# Designing a minibinder against a DUF4468 domain-containing protein

The target was a DUF4468 domain-containing protein from Bacteroidota.

Target sequence: MIDIYKMTMKYYSFLFFLLTLFSYAYAQTPTTIPGYYVTNTNDTVNAQIKMPHYIFSNKAMLIKFAEKVTIVDSVKGNMVFKVNDIKGFGFLYNDNRYQFLSKDFGRENAFSASTHRFYQAIILGQKSNLYHRLTTVDPSGRILGITYFLEKSNGTNTAIYLFARIQPEFIRNLLKQFYKDNVVVHTLIDSKFQNKSFETWQNDIIEIVQAVNKL

Starting minibinder sequence: GKDVFDDYDLYQAKVKDKDGREWVIKLLVDKKGELLNALAYAEKDVDYPVIPAKAEIDKKKGTVKLKIYVRNEGKEKEFTIPLKKFKKVKD

Predicted starting complex, target first:
Amino acid sequence: MIDIYKMTMKYYSFLFFLLTLFSYAYAQTPTTIPGYYVTNTNDTVNAQIKMPHYIFSNKAMLIKFAEKVTIVDSVKGNMVFKVNDIKGFGFLYNDNRYQFLSKDFGRENAFSASTHRFYQAIILGQKSNLYHRLTTVDPSGRILGITYFLEKSNGTNTAIYLFARIQPEFIRNLLKQFYKDNVVVHTLIDSKFQNKSFETWQNDIIEIVQAVNKL
Amino acid sequence: GKDVFDDYDLYQAKVKDKDGREWVIKLLVDKKGELLNALAYAEKDVDYPVIPAKAEIDKKKGTVKLKIYVRNEGKEKEFTIPLKKFKKVKD
């Protein structure tokens, strides 16, 4: 007869060890990561990007990249680039490609008079680009609001503040107005923003911009 | 999973700006009564998107001071709204 007590205790010790490994790996955000920046003369430079963190977690604080990026160089030390110093930067983090571009989309809101930020490029398409930045988070870092910027190839742009507790017809109407010359996608726009899930609405705007680029 | 917004209460009031445009103001408030976020939109005008708003609750005066930047007008707008005008809403 197998000693179930001893087998259970060894199994418990193994599970505790595995939980410790998963917690360690999950909780660790690197201080720096390999990435690149693009100079104002269009040179791409491989670099170590300093990763900001939330005070109460090891979670990366990507909202900080809207204003500046810090490059860690073994010879020159820390170099801080602001929005006018480079055209953009990027890195791979948690298997996701992040690309930030210096864009002057004008003043966003009442929280800052700034007109120029690093925006995360989500879609760079032939007809329309999509960028975003995190605008509103709760104290634990959960996302409450995201500002999306839509940009046409001629430079025309608009901003959409996504907030899941708003009636979706305002989002649909703004998208139809911005894409008024692309009436083919208006049926798709009307079919979107049906659920109250914030994540579903983020995917909906991505799908609409993808559809515009396939025309 | 539950939606992150289930942890908060939503309050609403309506105000007019100096040009007569009616704005819906929504406040996102935690269960302790602290303001986390505010927004405004012009309910009757599709050219005006939802706007994140800068807001402060003055509990002594019983008011909310709120500022928005209206991108399509290039203007800031300010409101002082009695707290009593805000009603709790579902969405």

All structures and binding outcomes described here were predicted by a model, and none was measured in an experiment.

## Binder loops and the strands facing target Arg107

The first step changed binder Asp47 to Glu, and predicted affinity stayed about level. The aspartate, in a loop, had only grazed target Gln177, and the longer glutamate found no lasting partner. Contacts appeared elsewhere, including binder Leu10 against target Phe163, but the starting design remained the running best.

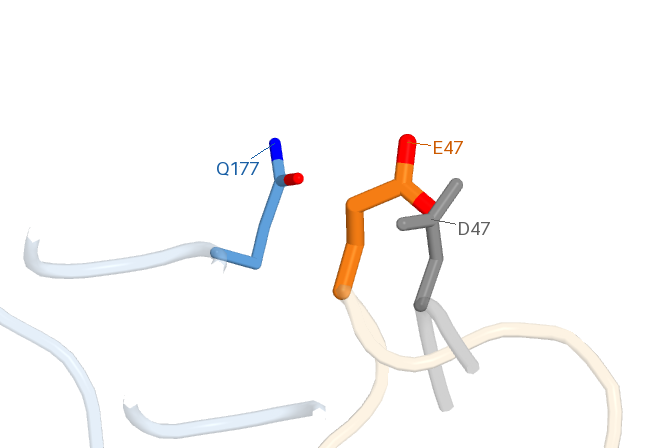
Binder Asp47 to Glu near target Gln177, with the old side chain in gray, the new one in orange and the target in blue. These views use one predicted model apiece and draw its polar contacts as dashes; the discussion ignores those that don't recur across predictions.

Step two changed binder Asp47 to Asn, and the design ranked better, becoming the running best. Asparagine had no steady partner either, though binder Val50 now rested on target Tyr161 and binder Pro52 on target Asn109. Since glutamate had kept the negative charge and made no difference, removing that charge may have been what helped.

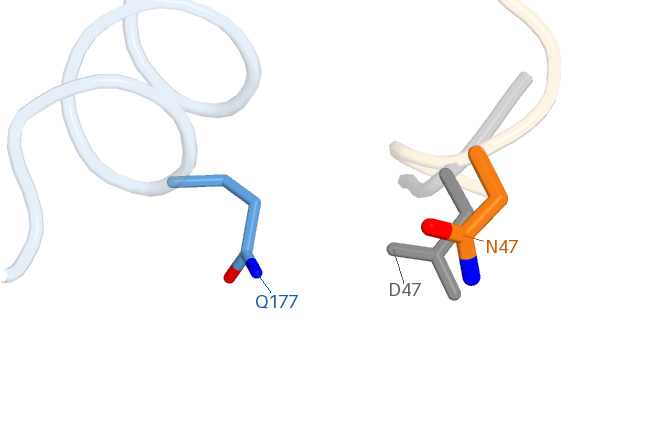
Binder Asp47 to Asn, shown with target Gln177.

Step three paired Tyr69 to Leu with Glu76 to Lys, in the binder's fifth and sixth strands, and computed binding went down. Leucine still lay against target Arg107, Asn109 and Ala110, as tyrosine had. Glu76, however, had formed a salt bridge with target Arg107, whereas lysine, while touching target Ala110, put a positive charge beside that arginine. Trading attraction for repulsion was a likely cause, although neither substitution was tested alone. Both were dropped.

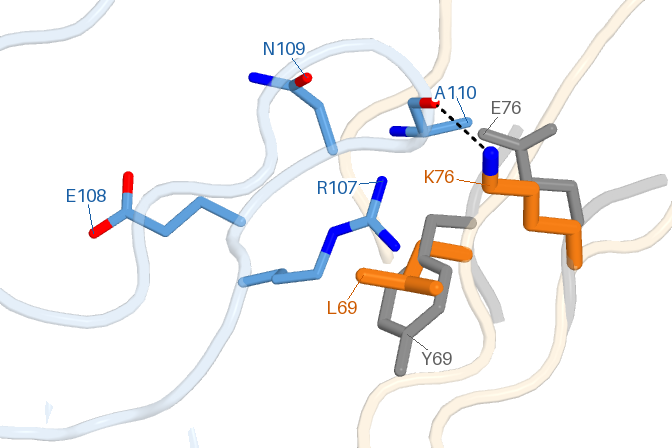
Binder Tyr69 to Leu and Glu76 to Lys, with target Arg107, Glu108, Asn109 and Ala110.

In step four, binder Asp91 to Asn left the ranking essentially unchanged. This residue, at the end of the chain, went from brushing target Arg165 to hydrogen bonding with it through both backbone and side chain. The new bonds may only have made up for the lost charge attraction, and Asp91 stayed.

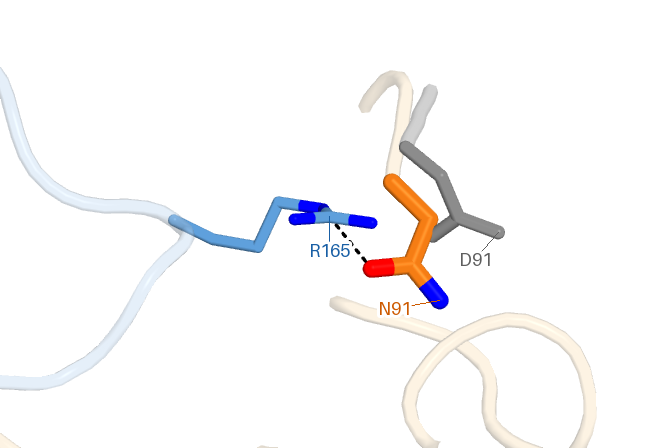
Binder Asp91 to Asn beside target Arg165.

## Around target Phe170

Step five combined binder Ala42 to Gly with Glu43 to Ser, and predicted binding was about as strong as before. Both loop residues had made only glancing contact with Phe170, on a target helix, and their smaller replacements made none that lasted. Those light touches apparently mattered little, and the running best stood.

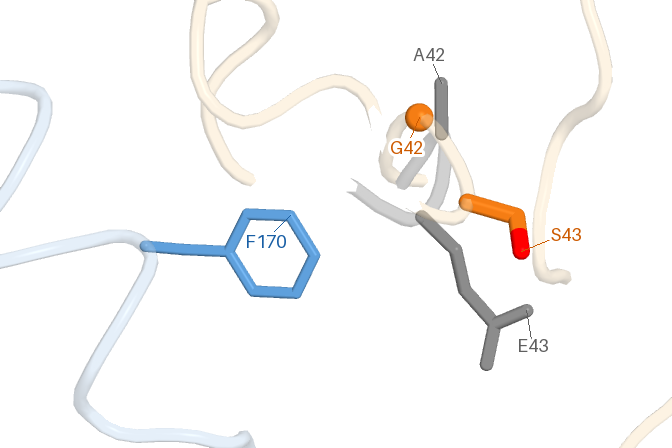
Binder Ala42 to Gly and Glu43 to Ser, with target Phe170.

Binder Tyr41 to Leu, in step six, ranked about the same as the running best. From the third strand, leucine leaned on target Phe170 as tyrosine had, while binder Val50 lost touch with target Tyr161. An aliphatic side chain seemed able to stand in for the aromatic ring, but the substitution was not carried forward.

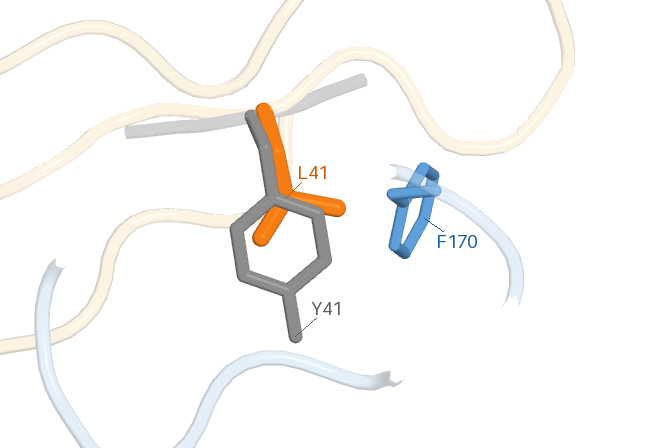
Binder Tyr41 to Leu next to target Phe170.

Step seven changed binder Ala42 to Val, and predicted affinity increased, giving a new running best. Alanine had skimmed target Phe170 and valine had no stable contact with the target, so the contacts did not explain the gain. Branched valine restricts a backbone more than alanine or glycine does, and might have steadied the loop.

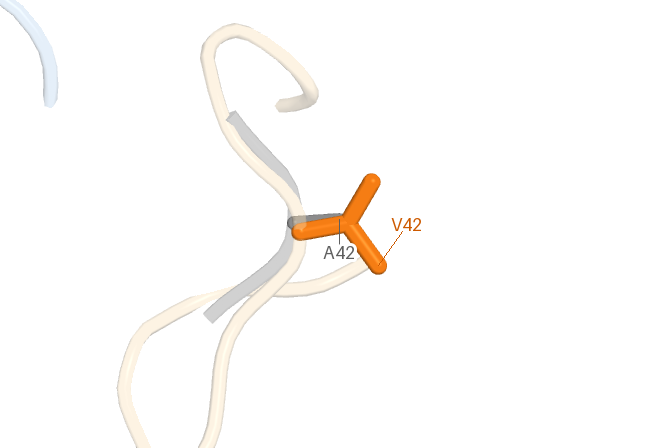
Binder Ala42 to Val, with no target residue near enough to be drawn.

## Along the target's loops

Step eight brought binder Lys54 to Leu together with Arg71 to Leu, and the design was far less likely to bind, by the model. Lys54, in the fourth strand, had lain against target Phe111. The loop residue Arg71 had hydrogen bonded to the backbone of target Phe105 and Arg107 while touching target Glu108 and Phe149. Afterwards the model could not place the binder with confidence, so no new contacts could be read. A leucine side chain cannot form hydrogen bonds, which made the loss of Arg71 a plausible cause, but Lys54 may also have mattered. Neither leucine was kept.

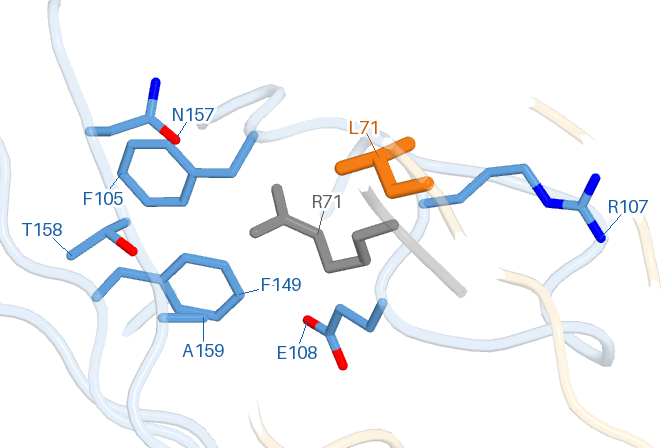
Binder Arg71 to Leu, with target residues including Phe105, Arg107, Glu108 and Phe149.

In step nine, binder Leu36 to Arg came with Ile51 to Gln, and computed binding went up. On the third strand, leucine had scarcely reached target Pro139, whereas the longer arginine settled against it. In the loop, Gln51 kept isoleucine's faint contact with target Tyr161 and also grazed target Asn109. Binder Pro52 gained contact with target Phe111, while binder Tyr8 and Val50 lost their packing against target Asp138 and Tyr161, respectively. Arginine's reach, or its charge near target Asp138, may have helped, but the credit could not be divided. Both substitutions joined Asn47 and Val42 in the running best.

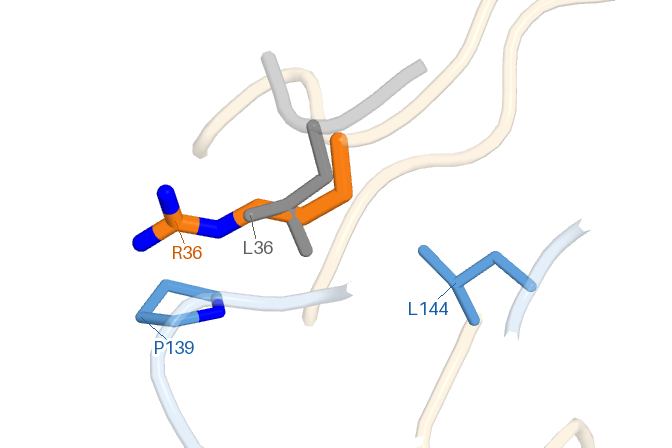
Binder Leu36 to Arg, with target Pro139 and Leu144.

Step ten shortened binder Ile68 to Val, with no real change in predicted affinity. Either residue at this fifth-strand position only brushed target Ala110. Binder Leu10 picked up target Arg165 as binder Pro52 let go of target Phe111, and Ile68 was retained.

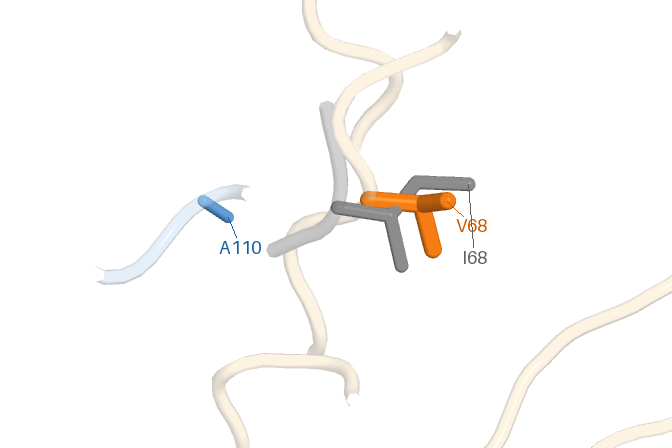
Binder Ile68 to Val near target Ala110.

## The binder's central loop

Step eleven joined binder Asp45 to Glu with Pro52 to Val, and predicted binding was far weaker. Position 45 gave up only a slight touch on target Phe170. Pro52, by contrast, had nestled among target Asn109, Phe111 and Tyr161, and valine held none of them. Farther off, binder Val4 lost target Leu144, and binder Phe5 lost target Phe163 and Arg165, although binder Lys26 and Asn37 gained contacts. Proline's rigid ring may have set the loop's shape and so the seating of the binder, though the pairing left this uncertain. Both substitutions were discarded.

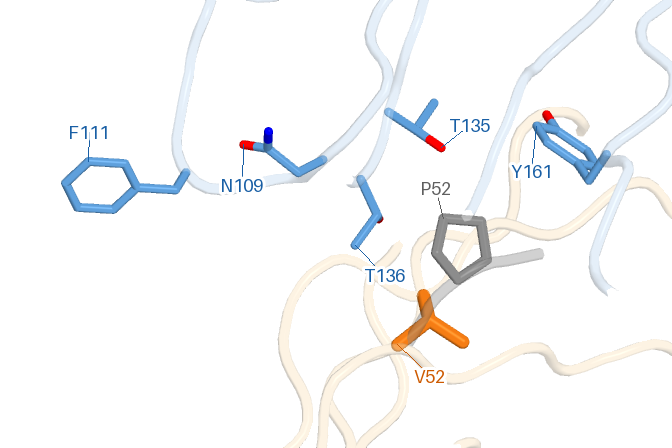
Binder Pro52 to Val, with target residues including Asn109, Phe111 and Tyr161.

With binder Arg36 to Glu and Val50 to Glu, step twelve ranked far worse and was set aside. Position 36 shifted from target Pro139 to target Leu144 and Asp138, bringing like charges together. Val50 had sat against the hydrophobic target residues Ile166 and Phe170, and glutamate kept only Ile166. Binder Phe5, Leu10 and Asn37 also lost contacts. Repulsion at position 36, the cost of pulling a charge out of water at position 50, or both could have been responsible.

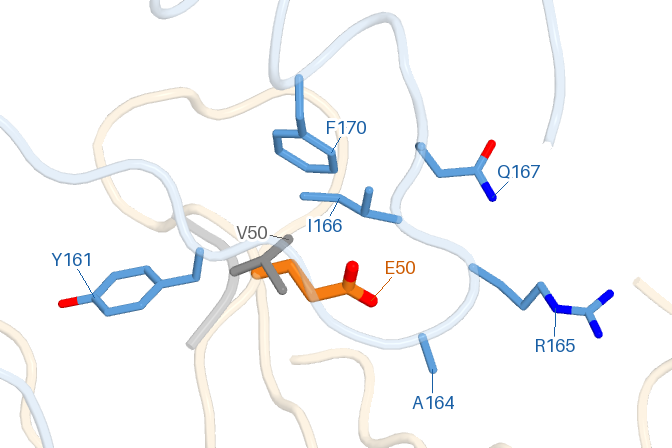
Binder Val50 to Glu, with target residues including Ile166 and Phe170.

Step thirteen made binder Asp45 to Glu alongside Gln51 to Glu, and predicted affinity decreased. Glu45 again had no steady partner. Position 51 exchanged its faint contacts with target Asn109 and Tyr161 for one with target Glu108, a like charge that may have repelled it. Binder Val46 also lost target Leu174, and binder Pro52 lost target Phe111. Because Asp45 to Glu had not been tried alone, its share was unknown, and neither substitution was kept.

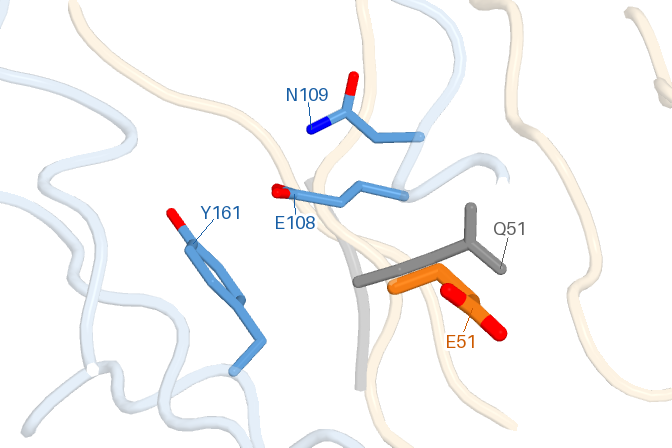
Binder Gln51 to Glu, with target Glu108, Asn109 and Tyr161.

In step fourteen, binder Pro52 to Arg sent computed binding down. Arginine kept target Phe111 and Tyr161, lost target Asn109, and reached target Thr135, hydrogen bonding to its backbone. Meanwhile, binder Leu39 came away from target Tyr161. Proline stayed, and this single substitution suggested that its compact, rigid shape was worth more than the added hydrogen bond.

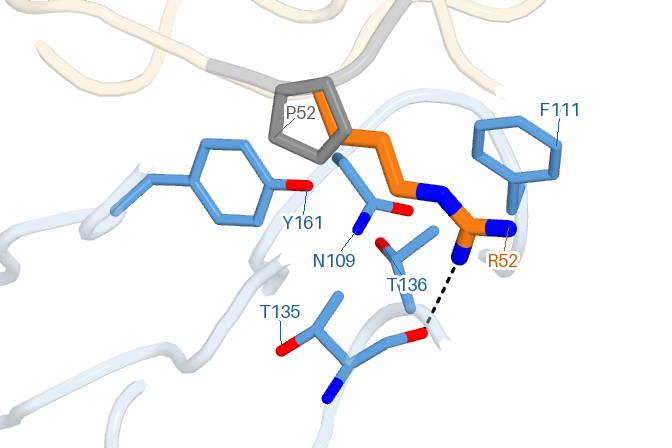
Binder Pro52 to Arg, with target Asn109, Phe111, Thr135, Thr136 and Tyr161.

## The binder's third strand and C-terminal region

Step fifteen changed binder Asn37 to Lys, and the design ranked worse. Asparagine had rested on target Thr136 and hydrogen bonded to target Tyr161. Lysine preserved both interactions, adding a hydrogen bond to Thr136 and contact with target Phe163. However, binder Leu10 lost that same Phe163, and binder Leu28 lost target Leu144. The longer, charged side chain may have disturbed the neighboring hydrophobic packing, and Asn37 was retained.

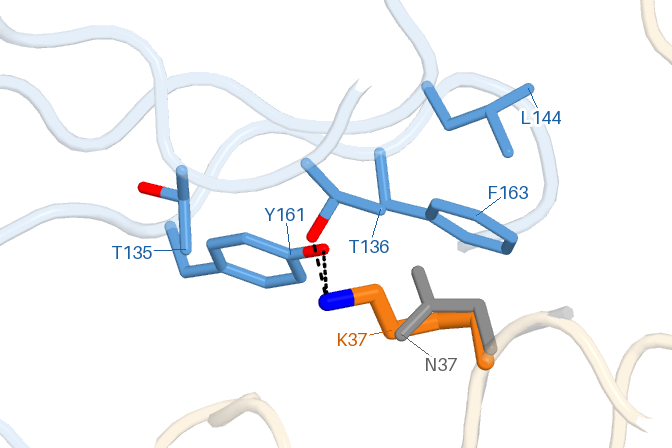
Binder Asn37 to Lys, with target residues including Thr136, Leu144, Tyr161 and Phe163.

After binder Lys85 to Asp in step sixteen, computed binding held about steady. Neither side chain at this loop position had a lasting contact with the target, which probably explained why a charge reversal was tolerated. The running best did not change.

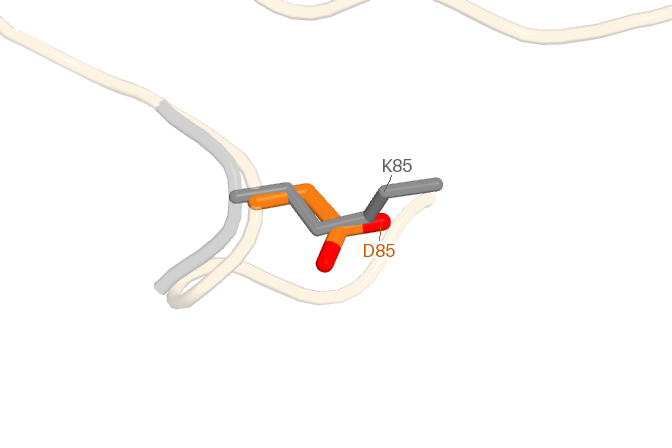
Binder Lys85 to Asp, with no target residue close enough to be shown.

## What this target wants from a binder

The best design overall came from step nine and ranked far better than the start, with a confidently predicted interface. It carried Leu36 to Arg, Ala42 to Val, Asp47 to Asn and Ile51 to Gln.

Final sequence: GKDVFDDYDLYQAKVKDKDGREWVIKLLVDKKGELRNALAYVEKDVNYPVQPAKAEIDKKKGTVKLKIYVRNEGKEKEFTIPLKKFKKVKD

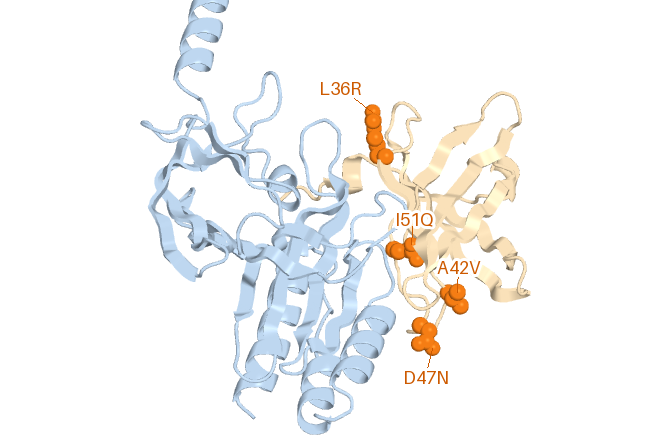
The whole final complex, with the target in pale blue, the binder in pale orange and the side chains that differ from the start as orange spheres.

The predictions favored a hydrophobic center, with binder Phe5, Leu10, Leu28 and Leu39 covering target Leu144, Tyr161 and Phe163. They also favored a nonpolar Val50 against target Ile166 and Phe170, proline at position 52, and a short, neutral Asn37 bonded to target Tyr161. Around these, binder Arg71 bonded to the target's backbone and binder Lys54 lay on target Phe111. Binder Asp3, Asp7, Glu76 and Asp91 formed salt bridges with target Arg165, Arg142, Arg107 and Lys196, respectively. Many of these positions were never varied alone, so their roles rested largely on the modelled structure.

At the margins, the predictions favored Val42, a neutral Asn47, and Arg36 together with Gln51. They disfavored designs that put like charges near target Arg107, Glu108 or Asp138, placed an acid at binder position 50, replaced Pro52, or exchanged both Lys54 and Arg71 for leucine. Extra hydrogen bonds from a longer side chain, at binder position 37 or 52, came with lost packing nearby and weaker predicted binding.